# Substitutions in a nanobody directed at a PH domain

Target sequence, from a PH domain-containing protein of Euteleostomi: LNNHTGVEGTLIKKSQQKRRTSPCNYKERLFVLDTQDLTYSEQRPGKKPSQKGCIELSRIKCVEIVCSEAPIPCSNKYPFQVVHDNCYLYIFAPDNDCRQRWVRKNKYV

Starting nanobody sequence: QVQLVESGGGMVQPGGSLRLSCAASGFTFSSYFMSWVRRAPGKGPEWVSTISSFGSASYYADSVKGRFTISRDNAKNTLYLQMNSLKPEDTALYYCARDDGKSDDEVSFGYWGQGTQVTVSS

The predicted pose of the binder on its target:
Amino acid sequence: LNNHTGVEGTLIKKSQQKRRTSPCNYKERLFVLDTQDLTYSEQRPGKKPSQKGCIELSRIKCVEIVCSEAPIPCSNKYPFQVVHDNCYLYIFAPDNDCRQRWVRKNKYV
Amino acid sequence: QVQLVESGGGMVQPGGSLRLSCAASGFTFSSYFMSWVRRAPGKGPEWVSTISSFGSASYYADSVKGRFTISRDNAKNTLYLQMNSLKPEDTALYYCARDDGKSDDEVSFGYWGQGTQVTVSS
Repeated sequence: LNNHTGVEGTLIKKSQQKRRTSPCNYKERLFVLDTQDLTYSEQRPGKKPSQKGCIELSRIKCVEIVCSEAPIPCSNKYPFQVVHDNCYLYIFAPDNDCRQRWVRKNKYV
Repeated sequence: QVQLVESGGGMVQPGGSLRLSCAASGFTFSSYFMSWVRRAPGKGPEWVSTISSFGSASYYADSVKGRFTISRDNAKNTLYLQMNSLKPEDTALYYCARDDGKSDDEVSFGYWGQGTQVTVSS
């Protein structure tokens, strides 16, 4: 990323639960990468968007492409993950070029 | 300190157009979603529109969808609202707001401008 331009785009986030018995959800989010933070927001028709999460870029440990283990129950088929603190974001891009762009841009933080 | 200064309001006939501007300073403008909120006489605040940090997504209240267009110029630290096909119901004081996204309340913002008056009447 250059210092004058951020990146944003709509991706699908898989909800990861701390426990194996918890259900997983696939949610469309607007992701925004700027110089300090990676944020993601809920998009609601006719309503103001609501931020659902914010990760300081300094807390990101790695960003990497991951394998899909099962049929993916969403339209986006290209997973990658963001590892931060003791957690991760499991994110699905609509194509491999988009996935590679997000993985590359996050590596320069 | 955060400053938001709205301008471009005025009197206009029904069916007319106005373009509002909001000059932002004191923070990194491109790091925030920005919103327009209006307050009609005798009414509480009503959310109008929100734009994402780099402008790829825009959101509108149903009452203005198709008539209003939100935009931003991050190089100039300026937020805009193009208002077309104006109706008497659009008469209000219009505020620019910095949206940190942390509240589900559509009109709860930490920083507001002073507002610019829009009056739509014959």

The site spans several target strands and adjoining loops. The nanobody's CDR2 hydrogen-bonds to target Glu8, while its Phe33 and Phe54 cover a patch around target Leu30 and Val32. Framework Trp47 and CDR3 meet the target stretch from Gly46 to Gln51. Residues are numbered sequentially along each chain, without an antibody numbering scheme.

All structures and effects on binding are computed predictions, and none is measured. Each trial modifies the working design, the best sequence up to that point, and is compared with it.

## Trial 1. Positions 54, 99 and 103

With Phe54Tyr + Asp99Ala + Ser103Gly, computed binding drops sharply. In the working design, Phe54 lies against target Gly6, Glu8 and Val32, Asp99 forms a salt bridge with target Lys48, and Ser103 only grazes that lysine. The variant cannot be placed reliably. Adding a hydroxyl to a packed ring and removing a charge partner are both plausible costs.

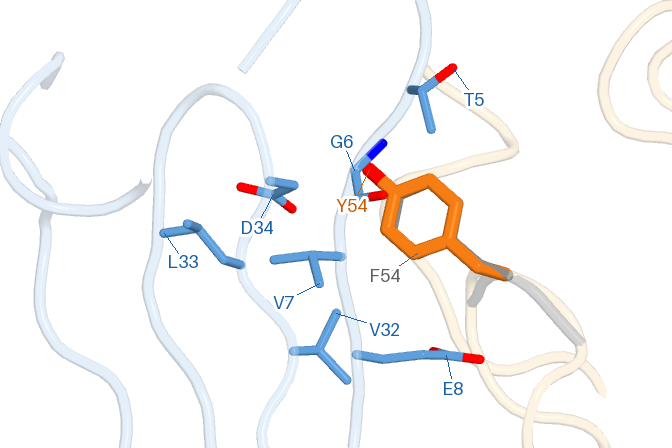
Phe54Tyr, overlaid on the earlier design's pose near target Gly6, Glu8 and Val32, with the old side chain gray, the new one orange and target residues blue. In every panel, a dashed line is a polar contact in that particular model; the description keeps to bonds found in a majority of the models.

## Trial 2. Position 33

Phe33Tyr is predicted to diminish binding. The phenylalanine rests on target Leu30, Val32 and Pro49, all nonpolar. No dependable pose emerges for the tyrosine variant, but this patch probably offers little to compensate for burying a hydroxyl.

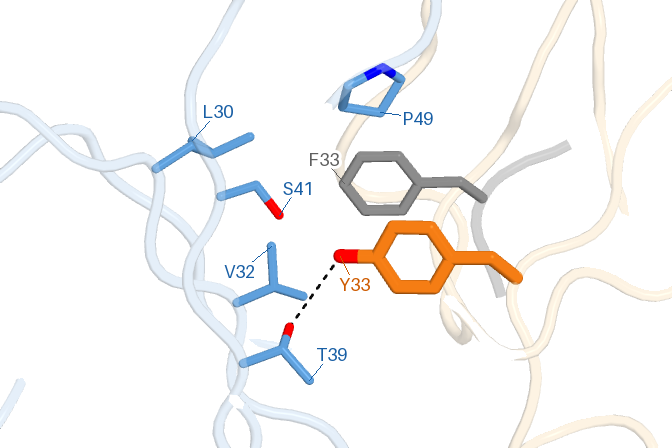
Phe33Tyr beside target Leu30, Val32 and Pro49.

## Trial 3. Positions 31, 53 and 106

Ser31Arg + Ser53Arg + Glu106Asp raises computed binding and becomes the working design. The serines hardly reach the target, whereas both arginines form salt bridges with its Asp34 and Asp37. Arg31 also hydrogen-bonds to and leans on target Gln36, while Arg53 lies against target Val32 and makes a backbone hydrogen bond to Glu8. Nearby, binder Phe54 gains contact with target Val7. Position 106 stays peripheral, so the arginines are the likelier contributors, though this trial does not separate them.

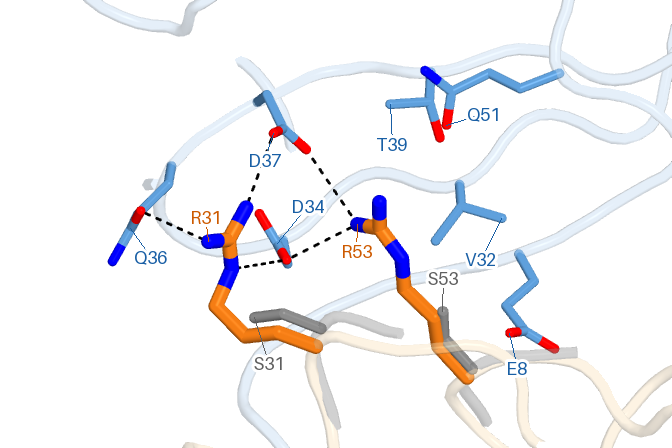
Ser31Arg and Ser53Arg with target Val32, Asp34, Gln36 and Asp37.

## Trial 4. Positions 54, 55 and 59

Phe54Ile + Gly55His + Tyr59Val makes the nanobody far less likely to bind, by the model. It removes the Phe54 ring from target Gly6, Val7, Glu8 and Val32, along with the tyrosine that hydrogen-bonds to target Gln43 and covers Pro49. Histidine also adds bulk near target Glu8. Without a reliable pose, lost packing cannot be distinguished from crowding.

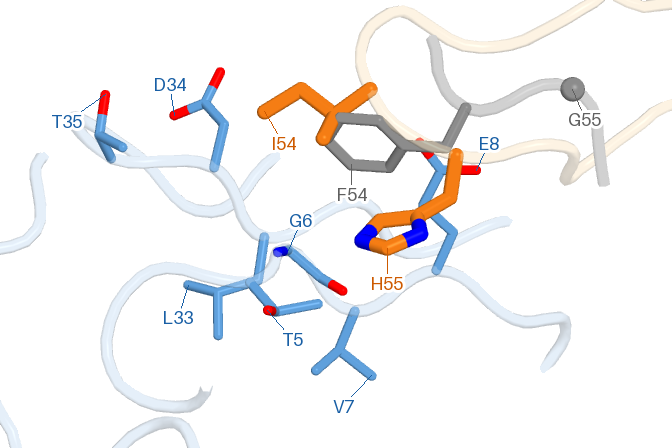
Phe54Ile and Gly55His near target Gly6, Val7 and Glu8.

## Trial 5. Positions 31, 56 and 106

After Arg31Lys + Ser56Thr + Asp106Glu, computed binding goes down steeply. Lys31 keeps the positive charge but loses the salt bridges to target Asp34 and Asp37 and the hydrogen bond to Gln36. Thr56 preserves the serine's bonds to target Glu8, and Glu106 remains marginal. Elsewhere, binder Phe54 and Asp99 lose packing against target Val7 and Lys48, respectively.

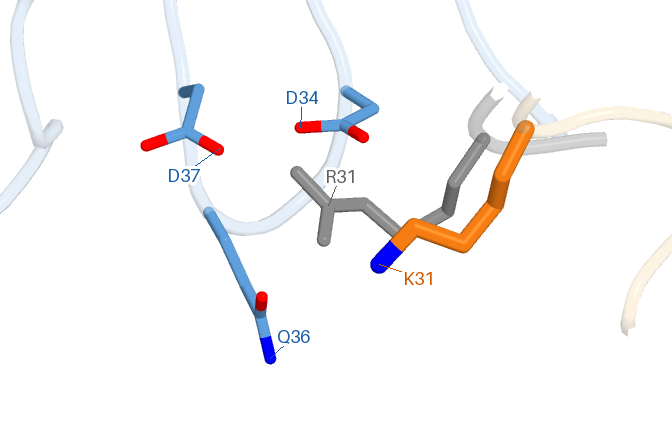
Arg31Lys facing target Asp34, Gln36 and Asp37.

## Trial 6. Positions 99 and 100

Asp99Gly + Asp100Arg is predicted to diminish binding greatly. Asp99 pairs with target Lys48, while Asp100 only brushes target Gln51. The variant has no trustworthy pose, but losing the salt bridge and making CDR3 more positive near a lysine-bearing loop could both be unfavorable.

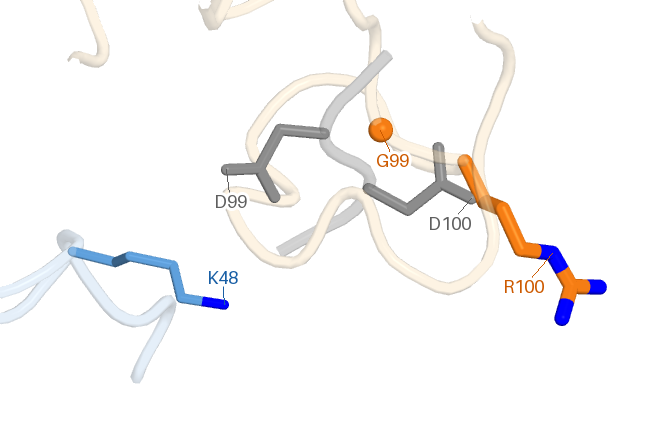
Asp99Gly and Asp100Arg with target Lys48.

## Trial 7. Position 101

Gly101Asn leaves computed binding about the same and is not carried forward. In the working design, Gly101 only skims target Gln51, and the asparagine does no more despite its hydrogen-bonding amide.

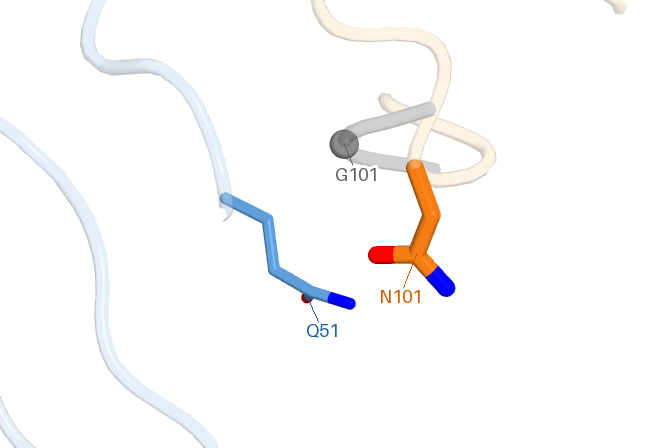
Gly101Asn beside target Gln51.

## Trial 8. Position 31

Arg31Lys alone lowers computed binding. The bonds to target Asp34, Gln36 and Asp37 again disappear, as does the contact between binder Phe54 and target Val7. Arginine's broad guanidinium group probably spans this cluster in a way that lysine's single amine cannot. The decline is smaller than in trial 5, suggesting that the other substitutions there add a cost.

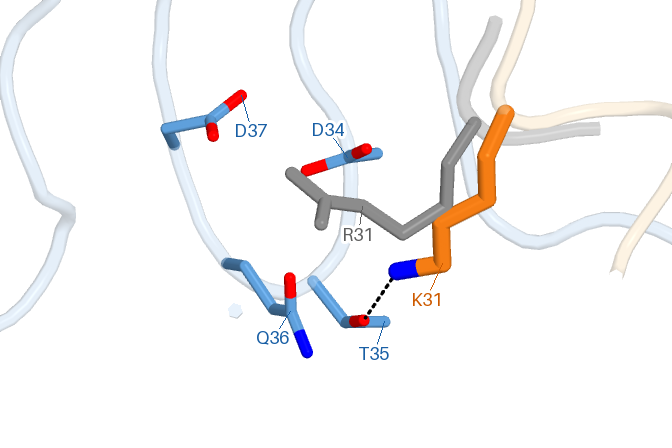
Arg31Lys with target Asp34, Thr35, Gln36 and Asp37.

## Trial 9. Positions 30, 31 and 54

With Ser30Arg + Arg31Tyr + Phe54Ile, the model finds the nanobody much less likely to bind. Ser30 has no stable contact to lose, but tyrosine cannot replace the Arg31 salt bridges, and isoleucine lacks the flat face that Phe54 presents to the target. These explanations are tentative because the variant's placement is uncertain.

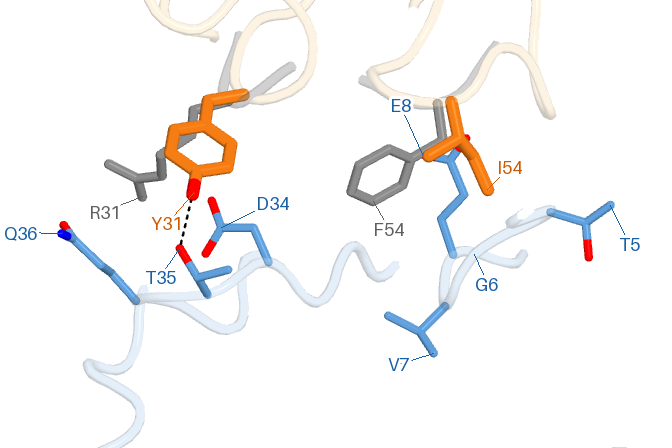
Phe54Ile and Arg31Tyr near target Val7, Glu8, Asp34 and Gln36.

## Trial 10. Position 53

Arg53Ala sends computed binding far down. Alanine retains the backbone hydrogen bond to target Glu8 but gives up packing on Val32 and the salt bridges to Asp34 and Asp37. Binder Phe54 and Asp99 also lose packing against target Val7 and Lys48. The side chain appears important, though charge and packing are removed together here.

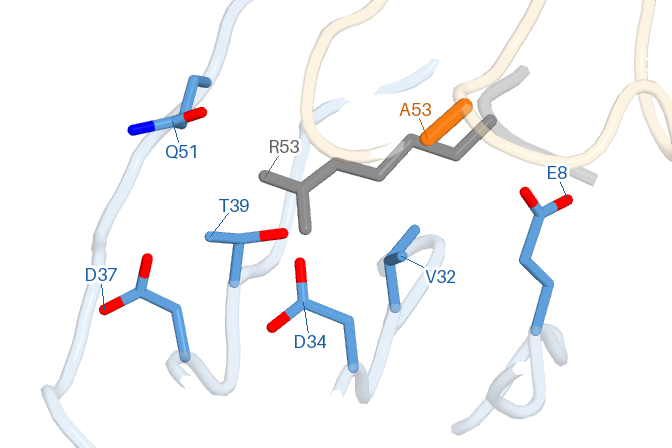
Arg53Ala with target Glu8, Val32, Asp34 and Asp37.

## Trial 11. Position 53

Arg53Pro is predicted to boost binding and enters the working design. Proline loses the salt bridges and the backbone hydrogen bond to target Glu8, keeping only the contact with Val32. Arginine and proline share this contact, while serine and alanine largely lack it, so covering Val32 may matter more than charge. Proline may also hold CDR2 in a suitable shape, although the contacts alone do not explain its advantage.

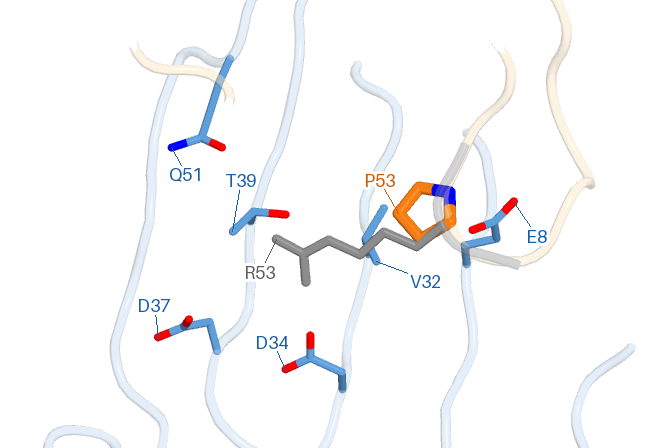
Arg53Pro with target Glu8, Val32, Asp34 and Asp37.

## Trial 12. Positions 101, 104 and 108

Gly101Leu + Asp104Gly + Ser108Ala produces little change in computed binding, and the working design stands. Leu101 gains packing against target Pro49 and Gln51, while positions 104 and 108 make no persistent contact before or after. Binder Tyr59 loses its hydrogen bond to target Gln43, and binder Phe109 its packing on Lys48, which may offset the gain.

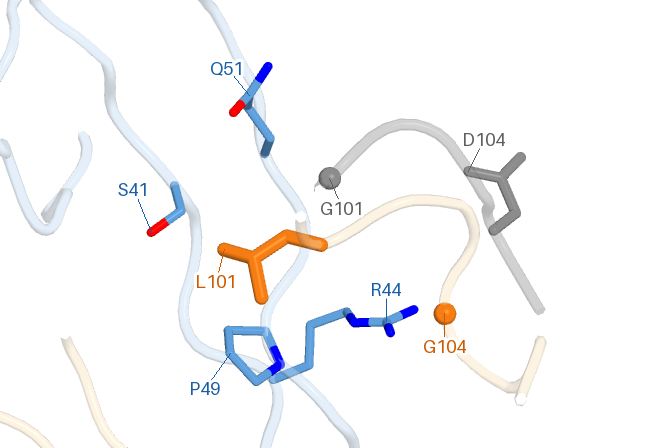
Gly101Leu and Asp104Gly near target Arg44, Pro49 and Gln51.

## Trial 13. Positions 101 and 106

With Gly101Leu + Asp106Pro, computed binding goes up, and both substitutions are kept. Where glycine scarcely reaches the target, Leu101 lies along Pro49, Ser50 and Gln51 and forms a backbone-to-backbone hydrogen bond with Gln51. Pro106 gives up the salt bridge that Asp106 by now makes with target Arg44, and binder Phe109 loses its packing on Lys48. Because Leu101 brings no net gain in trial 12, its value seems to depend on the surrounding loop, which proline may help shape.

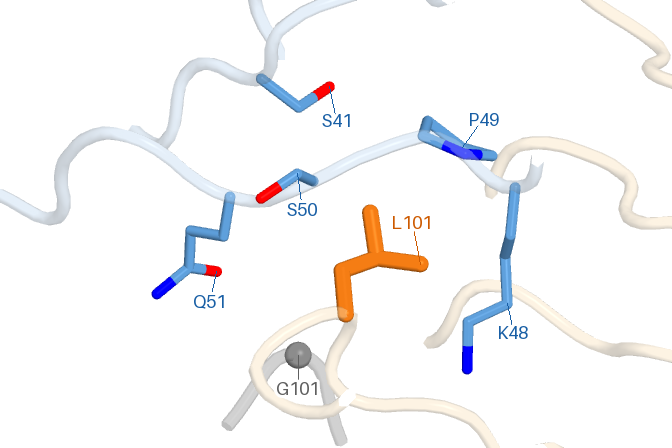
Gly101Leu beside target Pro49, Ser50 and Gln51.

## Trial 14. Position 30

Ser30Asp leaves the nanobody about as likely to bind, by the model, and is not adopted. Serine has no lasting target contact, and aspartate only grazes target Thr5, consistent with a position on the rim of the interface.

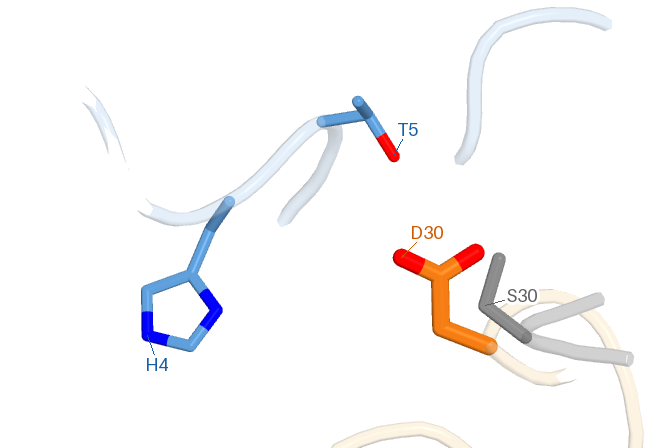
Ser30Asp near target His4 and Thr5.

## Trial 15. Positions 50 and 54

Thr50Tyr + Phe54Arg causes a large fall in computed binding. Thr50 touches only target Pro49, whereas tyrosine also reaches Lys48 and hydrogen-bonds to Gln43. Arg54 keeps its contacts with target Glu8 but no longer covers Gly6, Val7 or Val32. Binder Phe33, Trp47 and Leu101 each lose some packing too. The new contacts apparently cannot make up for the missing ring, or the tyrosine's bulk itself disturbs the fit.

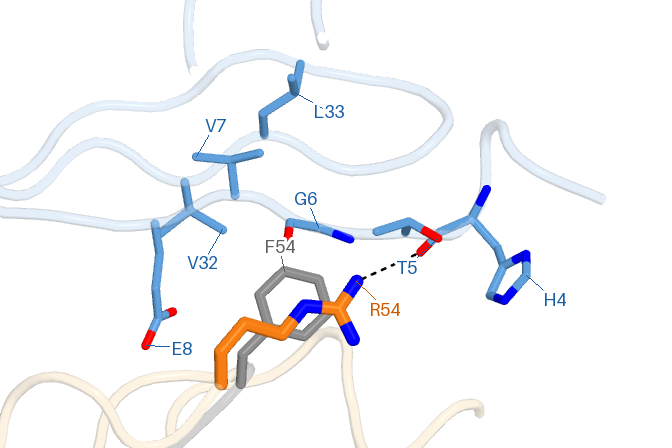
Phe54Arg with target Gly6, Val7, Glu8 and Val32.

## Trial 16. Positions 50, 55 and 100

Thr50Gln + Gly55Met + Asp100Tyr is predicted to diminish binding severely. In the working design, Thr50 rests on target Pro49, the Gly55 backbone hydrogen-bonds to target Glu8, and Asp100 lies at the edge of target Gln51. Every replacement is larger, so crowding is plausible, but there is no reliable pose to confirm it.

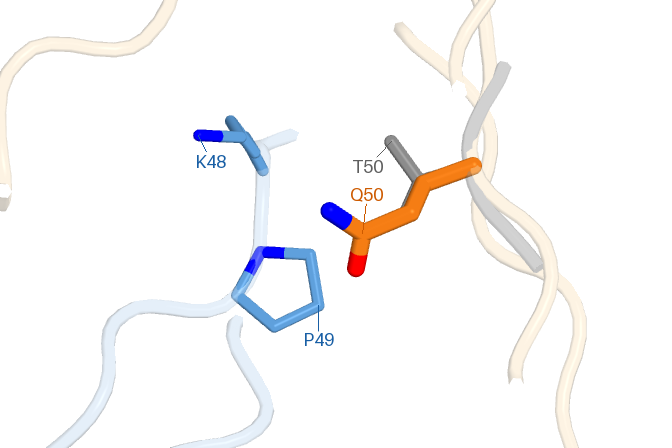
Thr50Gln beside target Lys48 and Pro49.

## The resulting design

The best design overall comes from trial 13 and carries Ser31Arg + Ser53Pro + Gly101Leu + Glu106Pro relative to the start. Its computed binding is far higher than the starting nanobody's, and its interface is predicted with moderate confidence.

Final sequence: QVQLVESGGGMVQPGGSLRLSCAASGFTFSRYFMSWVRRAPGKGPEWVSTISPFGSASYYADSVKGRFTISRDNAKNTLYLQMNSLKPEDTALYYCARDDLKSDDPVSFGYWGQGTQVTVSS

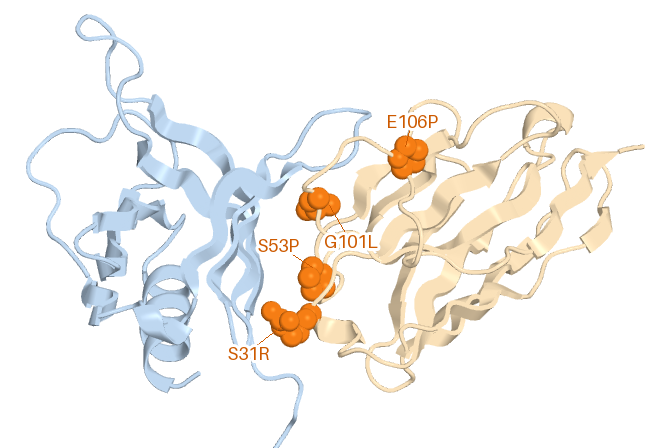
The final complex, with the target pale blue, the binder pale orange and the side chains that differ from the start as orange spheres.

## What this target wants from a binder

The predictions favor arginine at binder position 31, facing target Asp34, Gln36 and Asp37, and a side chain at 53 that covers target Val32, with proline the best of those tried. They favor phenylalanine at 33 on the nonpolar patch and probably at 54, although that position changes only alongside others. In CDR3, they favor Leu101 along target Pro49 to Gln51 when combined with Pro106.

The favored design also retains the small residues Ser52, Gly55 and Ser56, which hydrogen-bond to target Glu8. Its Trp47, Thr50 and Tyr59 lie against the target's Gln43 to Pro49 loop, and its acidic Asp99 pairs with Lys48. None of these is tested alone.

The predictions disfavor lysine at 31, tyrosine at 33 and alanine at 53, as well as combinations that replace Phe54, remove the charge at 99 or enlarge positions 50 and 55.